# Side-chain substitutions in a minibinder against a Xylella DUF4348 protein

The target was a DUF4348 domain-containing protein from Xylella.

Target sequence: MAYTVAAVAPDAQKNQSHATTTPSVPCPGKDFPSFLEKFSNDVTIQRAFTTYPLIKHQYDITAQPEPKEFIQILQREQIEFPVMPLSQERSKIPLDIEVIKLTSNKAQVRVFKEDTDYQTSYLFKKKGCWKLVEIDNHSF

Starting binder sequence: GLLSEQSVKALRIKYKALGYEDFFLKEVAKLEKRNDEIKKAAKKAGSIEARIAAHAQRKKEFFALVRDLNLTKAKIEAQ

Predicted complex (target, then binder):
Amino acid sequence: MAYTVAAVAPDAQKNQSHATTTPSVPCPGKDFPSFLEKFSNDVTIQRAFTTYPLIKHQYDITAQPEPKEFIQILQREQIEFPVMPLSQERSKIPLDIEVIKLTSNKAQVRVFKEDTDYQTSYLFKKKGCWKLVEIDNHSF
Amino acid sequence: GLLSEQSVKALRIKYKALGYEDFFLKEVAKLEKRNDEIKKAAKKAGSIEARIAAHAQRKKEFFALVRDLNLTKAKIEAQ
């Protein structure tokens, strides 16, 4: 099978599936921890591996009669990057990163400052490559 | 601890204009003391789930304080 394979009995036409597949950018990292390291440290990776539109949950703390959750559906041009603080900023605040759920095709990560109410959750799904699909800002 | 610095700042400005700033700050201080107890208990339990649940409880209690202040203002204006 292989390489060869079609080439071994070089059935030229099998390689015709051929077709021209345009190779996409390779996925950053082979597993979620490797992906997350690259994603969290590189704004170009964040732009390339965020799904558009991006779903973002937030609260309007001044809403009447009580704080109210609202959902933004953000197109690429509406998003300010980085969406996840990069390593330099995380060292400075400081912020920690913790993977709180991980399956073969879903991951949930929290970025938080210990002993405070600062917490943002990031949901990733794998469909080919891992991509950010949702942000949930729990800071209050 | 840092109870949502941005939210407290925004609400402080609003309640200062309404004359409730001192009461709001006093209630926030009580809530921060309770927040420390909730966080300490969750840290002792040690699970990620307990820490996430503790954060959700602290948010719920802060939002309830904001709701109570807003409703108090509404009652005063209705008189």
């Amino acid at each position: 099978m292989a390489y060869t394979v079609a080439a071994v009995a070089p059935d030229a036409q099998k390689n015709q599936s051929h077709a021209t597949t345009t190779p996409s950018v390779p996925c950053p990292g082979k597993d979620f921890p490797s992906f997350l390291e690259k994603f969290s440290n590189d704004v170009t990776i964040q732009r390339a591996f965020t799904t558009y539109p991006l779903i973002k949950h937030q609260y309007d703390i001044t809403a009447q009669p009580e704080p109210k959750e609202f959902i933004q559906i953000l197109q690429r041009e509406q998003i300010e990057f980085p969406v996840m603080p990069l390593s330099q900023e995380r060292s400075k605040i400081p912020l920690d990163i913790e993977v709180i759920k991980l399956t073969s095709n879903k991951a949930q990560v929290r970025v938080f400052k210990e002993d405070t109410d600062y917490q943002t959750s990031y949901l990733f799904k794998k469909k080919g490559c891992w991509k950010l699909v949702e942000i949930d800002n729990h800071s209050f | 601890g840092l109870l949502s610095e941005q939210s407290v700042k925004a609400l402080r400005i609003k309640y200062k204009a309404l004359g409730y700033e001192d009461f709001f700050l006093k209630e926030v201080a009580k809530l921060e003391k309770r927040n420390d107890e909730i966080k300490k208990a969750a840290k002792k339990a040690g699970s990620i789930e307990a820490r996430i649940a503790a954060h959700a409880q602290r948010k719920k209690e802060f939002f309830a304080l904001v709701r109570d202040l807003n409703l108090t203002k509404a009652k005063i204006e209705a008189q």

All structures and outcomes here were computed by a predictive model, and none was measured in a laboratory.

## Trial 1: p.His55Arg and p.Lys59Asn

Both substitutions lay in binder helix 3. His55 had packed against target Asp117, Gln119, His138 and Phe140, hydrogen-bonding to Gln119 and the backbones of Asp117 and His138. Lys59 had rested against target Tyr59 and Phe140, with a hydrogen bond to the tyrosine.

The variant ranked lower, and the starting design remained the running best. The model could not place the variant reliably, and the effects of the two changes could not be separated.

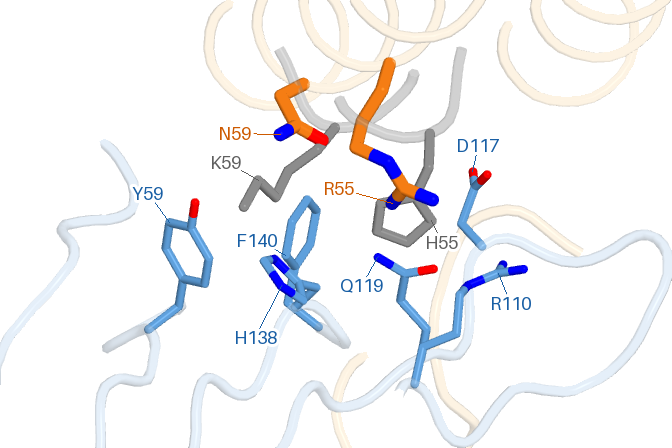
Substitutions p.His55Arg and p.Lys59Asn near target Tyr59, Asp117, Gln119 and Phe140, with old side chains gray, new ones orange and target residues blue. These views use one predicted model apiece and draw its polar contacts as dashes; a bond that most other predictions lack is treated as absent in the text.

## Trial 2: p.Lys59Tyr

Binder Lys59, which lay against target Tyr59 and Phe140, was changed on its own to tyrosine. Predicted affinity fell sharply, and the lysine stayed.

No dependable binding geometry emerged. A slender, flexible lysine can lie along aromatic rings while its tip makes a hydrogen bond, a combination that tyrosine probably could not reproduce here.

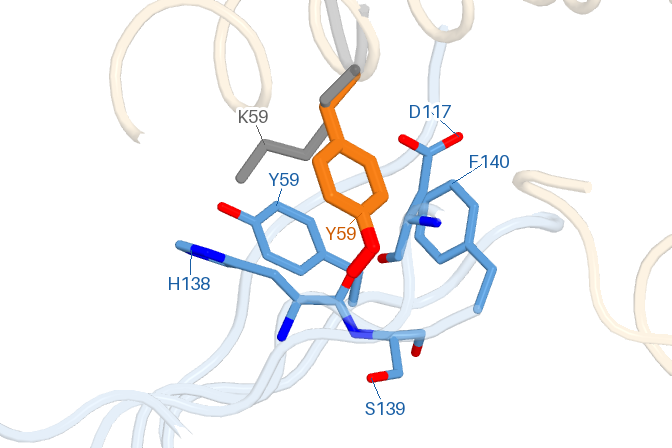
Substitution p.Lys59Tyr beside target Tyr59, His138 and Phe140.

## Trial 3: p.Lys39Pro

In binder helix 2, proline replaced Lys39, which had touched target Asp115 and hydrogen-bonded to its backbone. The calculation favored this variant, which became the running best.

Pro39 made no persistent contact with the target, although binder Lys43 now packed against Asp115. Proline usually strains a helix and may have shifted this one, but the contacts did not clearly explain the gain.

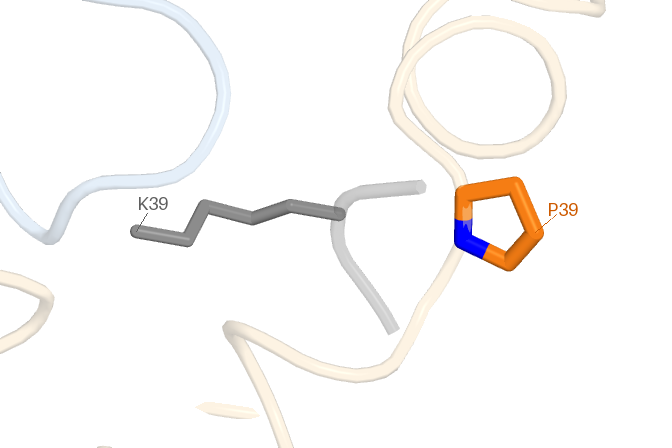
Substitution p.Lys39Pro, with the old binder superposed on the new pose and no target residue near enough to show.

## Trial 4: p.Leu11Val

Leu11, in binder helix 1, had leaned on target Ile61 and was shortened to valine. By the model, the variant was less likely to bind, and it was dropped.

Val11 had no consistent partner on the target. It was probably too short to reach Ile61, and its β-branched shape also suits helices less well.

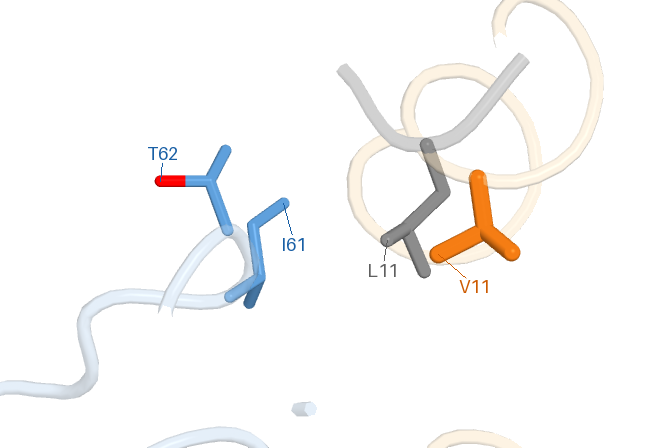
Substitution p.Leu11Val near target Ile61 and Thr62.

## Trial 5: p.Leu11Arg and p.Ile52Glu

Two hydrophobic binder residues became charged. In the running best, Leu11 touched target Ile61, while Ile52, in helix 3, lay against target Arg110. The pair ranked lower and was not kept.

The complex was too uncertain for contacts to be read. Charged groups are costly to remove from water, which might have mattered at either position.

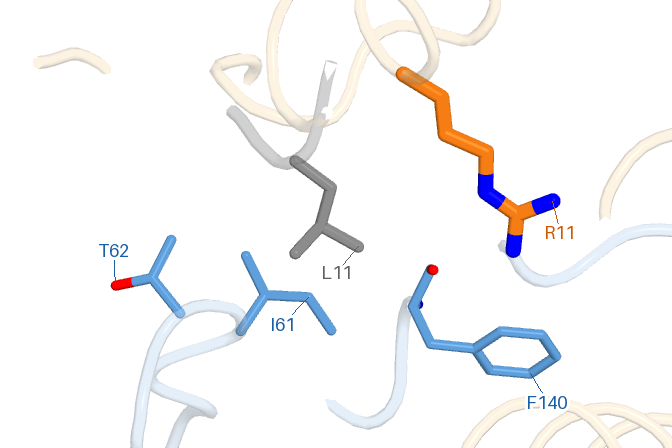
Substitution p.Leu11Arg near target Ile61, Thr62 and Phe140, with the variant superposed on the earlier design's pose.

## Trial 6: p.Arg51Ser

Serine replaced Arg51 in binder helix 3. The arginine had formed salt bridges with target Glu98 and Glu114 while sitting close to the positive Arg110. Predicted affinity was essentially unchanged, so the running best stood.

Ser51 hydrogen-bonded to target Arg110 and Glu114. These bonds and relief from repulsion plausibly offset the lost salt bridges, since a hydroxyl can pair with neighbors of either charge.

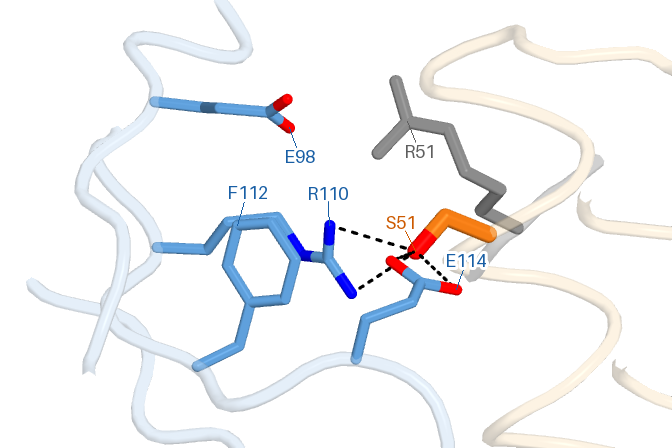
Substitution p.Arg51Ser among target Glu98, Arg110, Phe112 and Glu114.

## Trial 7: p.Arg51Glu

This substitution reversed the charge of binder Arg51, which faced target Glu98, Glu114 and Arg110. The calculation disfavored it, and it was set aside.

Glu51 formed a salt bridge with target Arg110 but sat near the negative Glu98, apparently exchanging one repulsion for another. Other contacts shifted too, including loss of the hydrogen bond from binder Lys59 to target Tyr59, so the cost may not have been purely local.

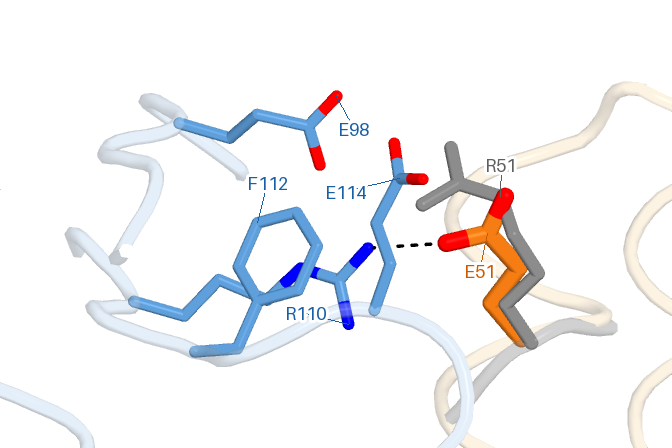
Substitution p.Arg51Glu facing target Glu98, Arg110 and Glu114.

## Trial 8: p.His55Phe and p.Phe63Val

Binder His55, hydrogen-bonded to target Gln119 and the Asp117 backbone, became phenylalanine. Further along helix 3, valine replaced Phe63, which had nestled among target Tyr59, Ile61, Pro67 and Phe140. Predicted affinity fell, and neither change was retained.

Phe55 still packed against target Asp117, Gln119 and His138, but made no hydrogen bonds. Val63 reached only target Glu66 and Phe140. The missing polar bonds, the reduced hydrophobic packing or both could have been responsible.

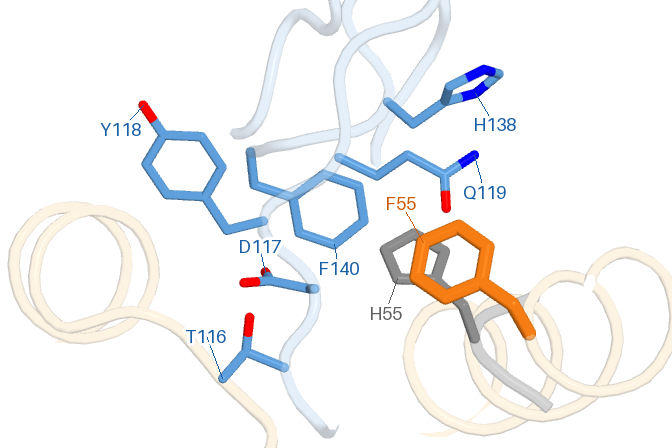
Substitution p.His55Phe beside target Asp117, Gln119, His138 and Phe140.

## Trial 9: p.Ser7Ile and p.Arg51Ser

Ser7, which touched target Ile61 from binder helix 1, became isoleucine. Binder Arg51, the salt-bridge partner of target Glu98 and Glu114, again became serine. This variant ranked higher, and both substitutions entered the running best.

Ile7 packed against target Ile61, as binder Leu3 now did, and Ser51 hydrogen-bonded to target Arg110 and Glu114. Binder Ser4 gained a backbone hydrogen bond with target Phe140. Because p.Arg51Ser alone had been neutral, the gain probably depended on Ile7 offering target Ile61 a larger nonpolar surface.

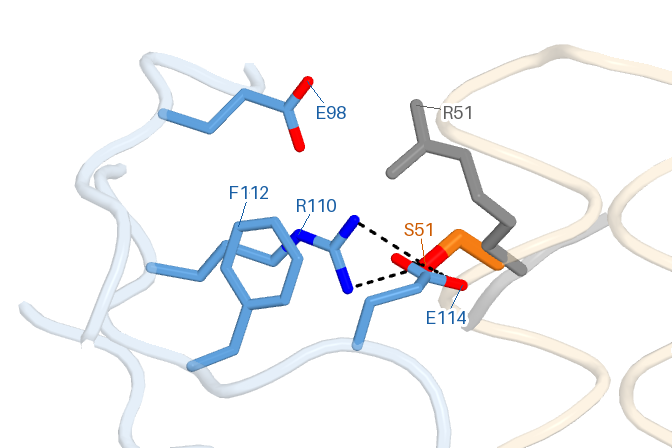
Substitution p.Arg51Ser with target Glu98, Arg110, Phe112 and Glu114.

## Trial 10: p.Leu11Phe and p.His55Lys

Binder Leu11, by now without a lasting target contact, became phenylalanine. Lysine replaced binder His55, which sat among target Asp117, Gln119, His138 and Phe140. The model judged the variant much less likely to bind, and it was discarded.

Its placement on the target was uncertain. Losing the histidine ring was a plausible cause, but a contribution from the bulkier Phe11 could not be excluded.

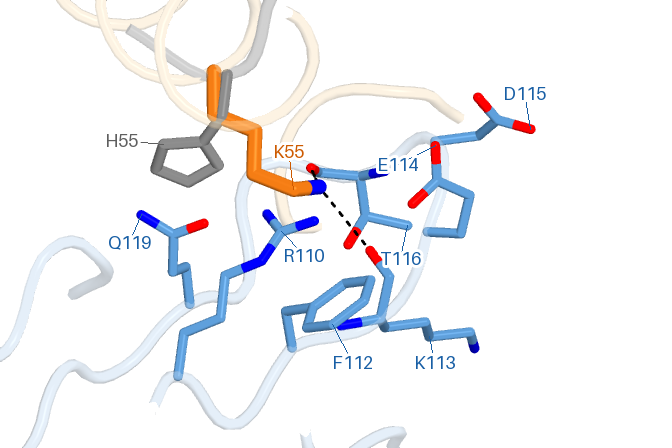
Substitution p.His55Lys with target Arg110, Phe112, Glu114 and Gln119.

## Trial 11: p.Lys59Ile

Isoleucine replaced binder Lys59, which had packed against target Tyr59 and Phe140 and hydrogen-bonded to the former. The variant ranked far lower, leaving the running best unchanged.

The model found no convincing complex. Together with the tyrosine result, this suggested that nonpolar bulk could not stand in for lysine's reach, flexibility and charged tip.

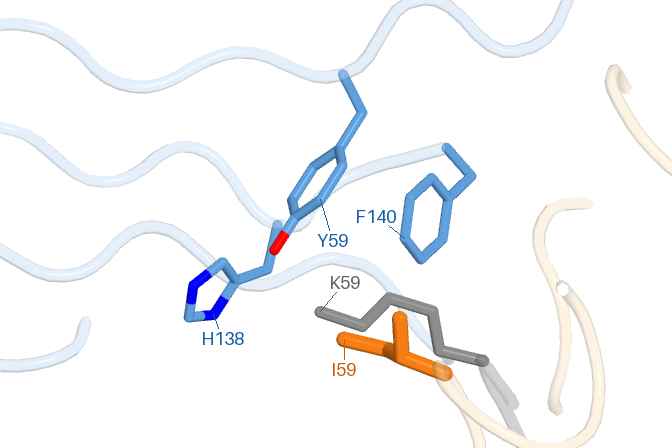
Substitution p.Lys59Ile near target Tyr59, His138 and Phe140.

## Trial 12: p.Ser51Trp

Binder Ser51, hydrogen-bonded to target Arg110 and Glu114, was enlarged to tryptophan. Predicted affinity fell, so serine was retained.

Trp51 lay against target Arg110 and Gln119 without those hydrogen bonds, and binder Ile52 lost its contact with Arg110. Added packing seemed a poor exchange for polar bonds at this charged patch.

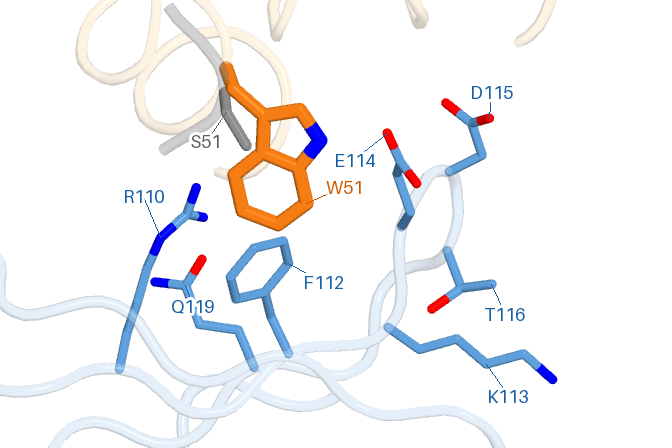
Substitution p.Ser51Trp among target Arg110, Phe112, Glu114 and Gln119.

## Trial 13: p.Ser51Met

Methionine replaced binder Ser51, removing the hydroxyl that engaged target Arg110 and Glu114. The variant was disfavored by the calculation and went no further.

Met51 only grazed target Arg110. Like tryptophan, it probably left the surrounding charges without a suitable partner.

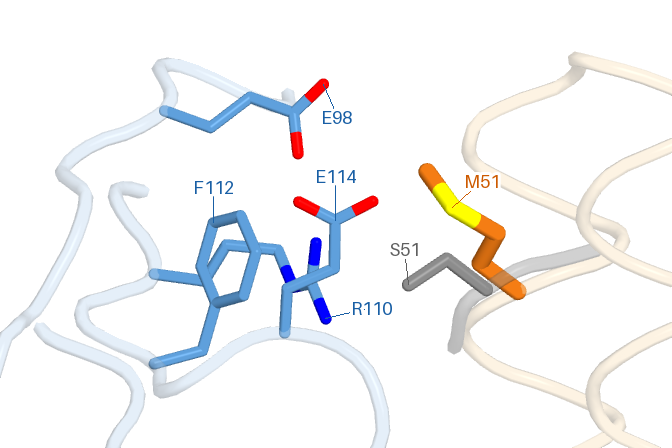
Substitution p.Ser51Met near target Glu98, Arg110 and Glu114.

## Trial 14: p.Leu2Pro and p.Leu71Ile

Leu2, in the binder's N-terminal loop, had touched target Asp117, Tyr118 and Phe140, while Leu71, in helix 3, had touched target Pro65. With proline and isoleucine in their places, the ranking hardly moved, and the running best was kept.

Pro2 merely brushed target Phe140, and Ile71 scarcely reached target Pro65. These peripheral contacts apparently contributed little.

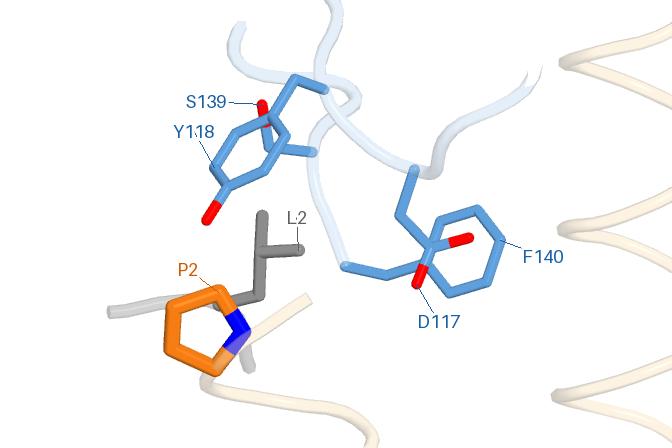
Substitution p.Leu2Pro beside target Asp117, Tyr118 and Phe140.

## Trial 15: p.Leu3Glu

Glutamate replaced Leu3 of binder helix 1, which had rested on target Ile61 and Phe140. Predicted affinity stayed about level, and the change was not adopted.

Glu3 still touched target Ile61. The backbone hydrogen bond from binder Ser4 to target Phe140 gave way to one from binder Gly1, and binder Phe62 gained contact with Ile61. Such adjustments may have compensated for the missing leucine.

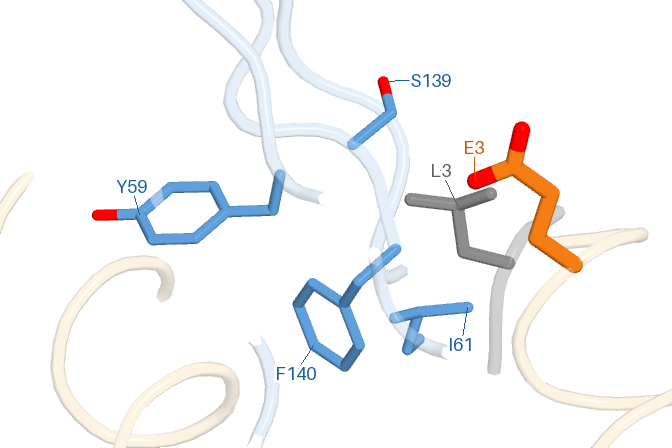
Substitution p.Leu3Glu near target Tyr59, Ile61 and Phe140.

## Trial 16: p.Val66Ser

Val66, in binder helix 3, had packed against target Pro67 and was changed to serine. The calculation strongly disfavored the variant, and valine stayed.

No reliable bound arrangement was obtained. A proline ring presents a nonpolar surface, which the smaller, polar serine probably covered poorly.

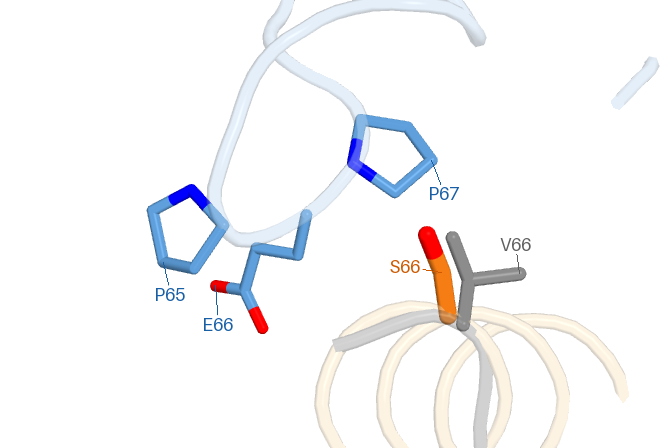
Substitution p.Val66Ser beside target Pro65, Glu66 and Pro67.

## Trial 17: p.His55Ser

Serine replaced binder His55, which had hydrogen-bonded to the target Asp117 backbone and filled the space among Asp117, Gln119, His138 and Phe140. Predicted affinity fell steeply, and the running best kept its histidine.

Ser55 hydrogen-bonded to target Asp117 and Gln119, but the ring's packing was gone. Hydrogen bonds alone therefore seemed insufficient at this site.

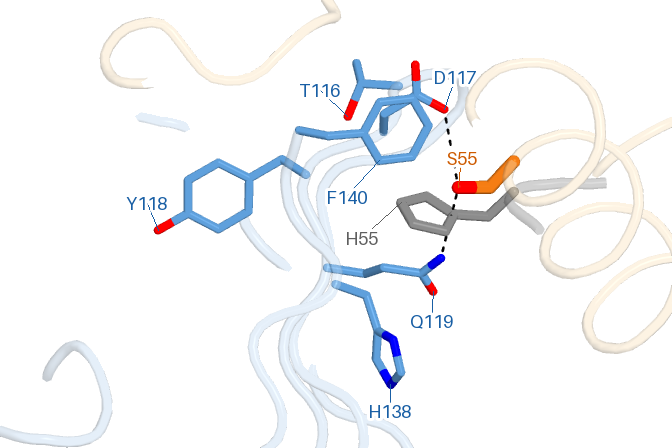
Substitution p.His55Ser among target Asp117, Gln119, His138 and Phe140.

## Trial 18: p.Pro39Arg

Binder Pro39, which touched target Asp115 in the running best, became arginine. The variant was more likely to bind, by the model, and was carried forward.

Arg39 packed against target Asp115 and hydrogen-bonded to its backbone. A positive, helix-compatible residue plausibly suited this acidic loop. However, the original lysine had made the same contacts and ranked below proline, so contacts alone did not explain the preference.

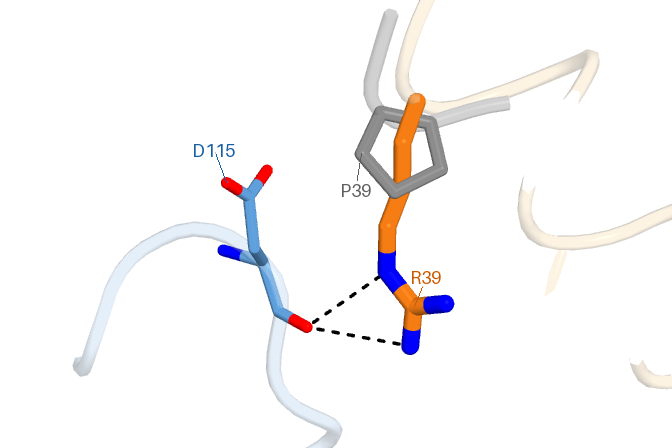
Substitution p.Pro39Arg next to target Asp115.

## The overall best design

The best design carried p.Ser7Ile, p.Lys39Arg and p.Arg51Ser relative to the start. It ranked far above the starting design, and its interface was predicted with confidence.

Final binder sequence: GLLSEQIVKALRIKYKALGYEDFFLKEVAKLEKRNDEIRKAAKKAGSIEASIAAHAQRKKEFFALVRDLNLTKAKIEAQ

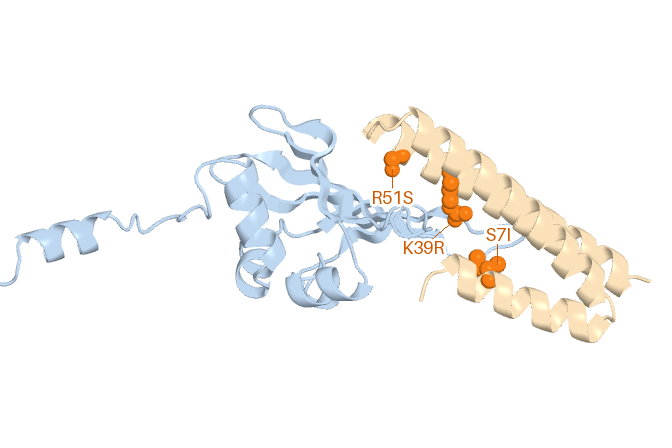
The final complex, with the target pale blue, the binder pale orange and side chains that differ from the start as orange spheres.

## What the predictions favored for this target

Binder helix 3 carried most of the interface. The predictions favored histidine at position 55, combining ring packing with a hydrogen bond to the target Asp117 backbone. They also favored lysine at 59 against target Tyr59 and Phe140, and nonpolar valine at 66 against target Pro67. Binder Phe63 packed nearby but was never changed alone, while Arg58, Phe62 and Asn70 made contacts that went untested.

Around this core, the calculation preferred hydrophobic isoleucine at binder position 7 against target Ile61, and arginine at 39 beside target Asp115. At binder position 51, small, polar serine served about as well as arginine amid the target's mixed charges. Binder positions 2, 3 and 71 tolerated the changes tried.

By these predictions, the substitutions most worth avoiding in the binder were serine at 55 or 66 and tyrosine or isoleucine at 59. Glutamate or a bulky nonpolar side chain at 51 was also disfavored, as was shortening Leu11 while it touched target Ile61.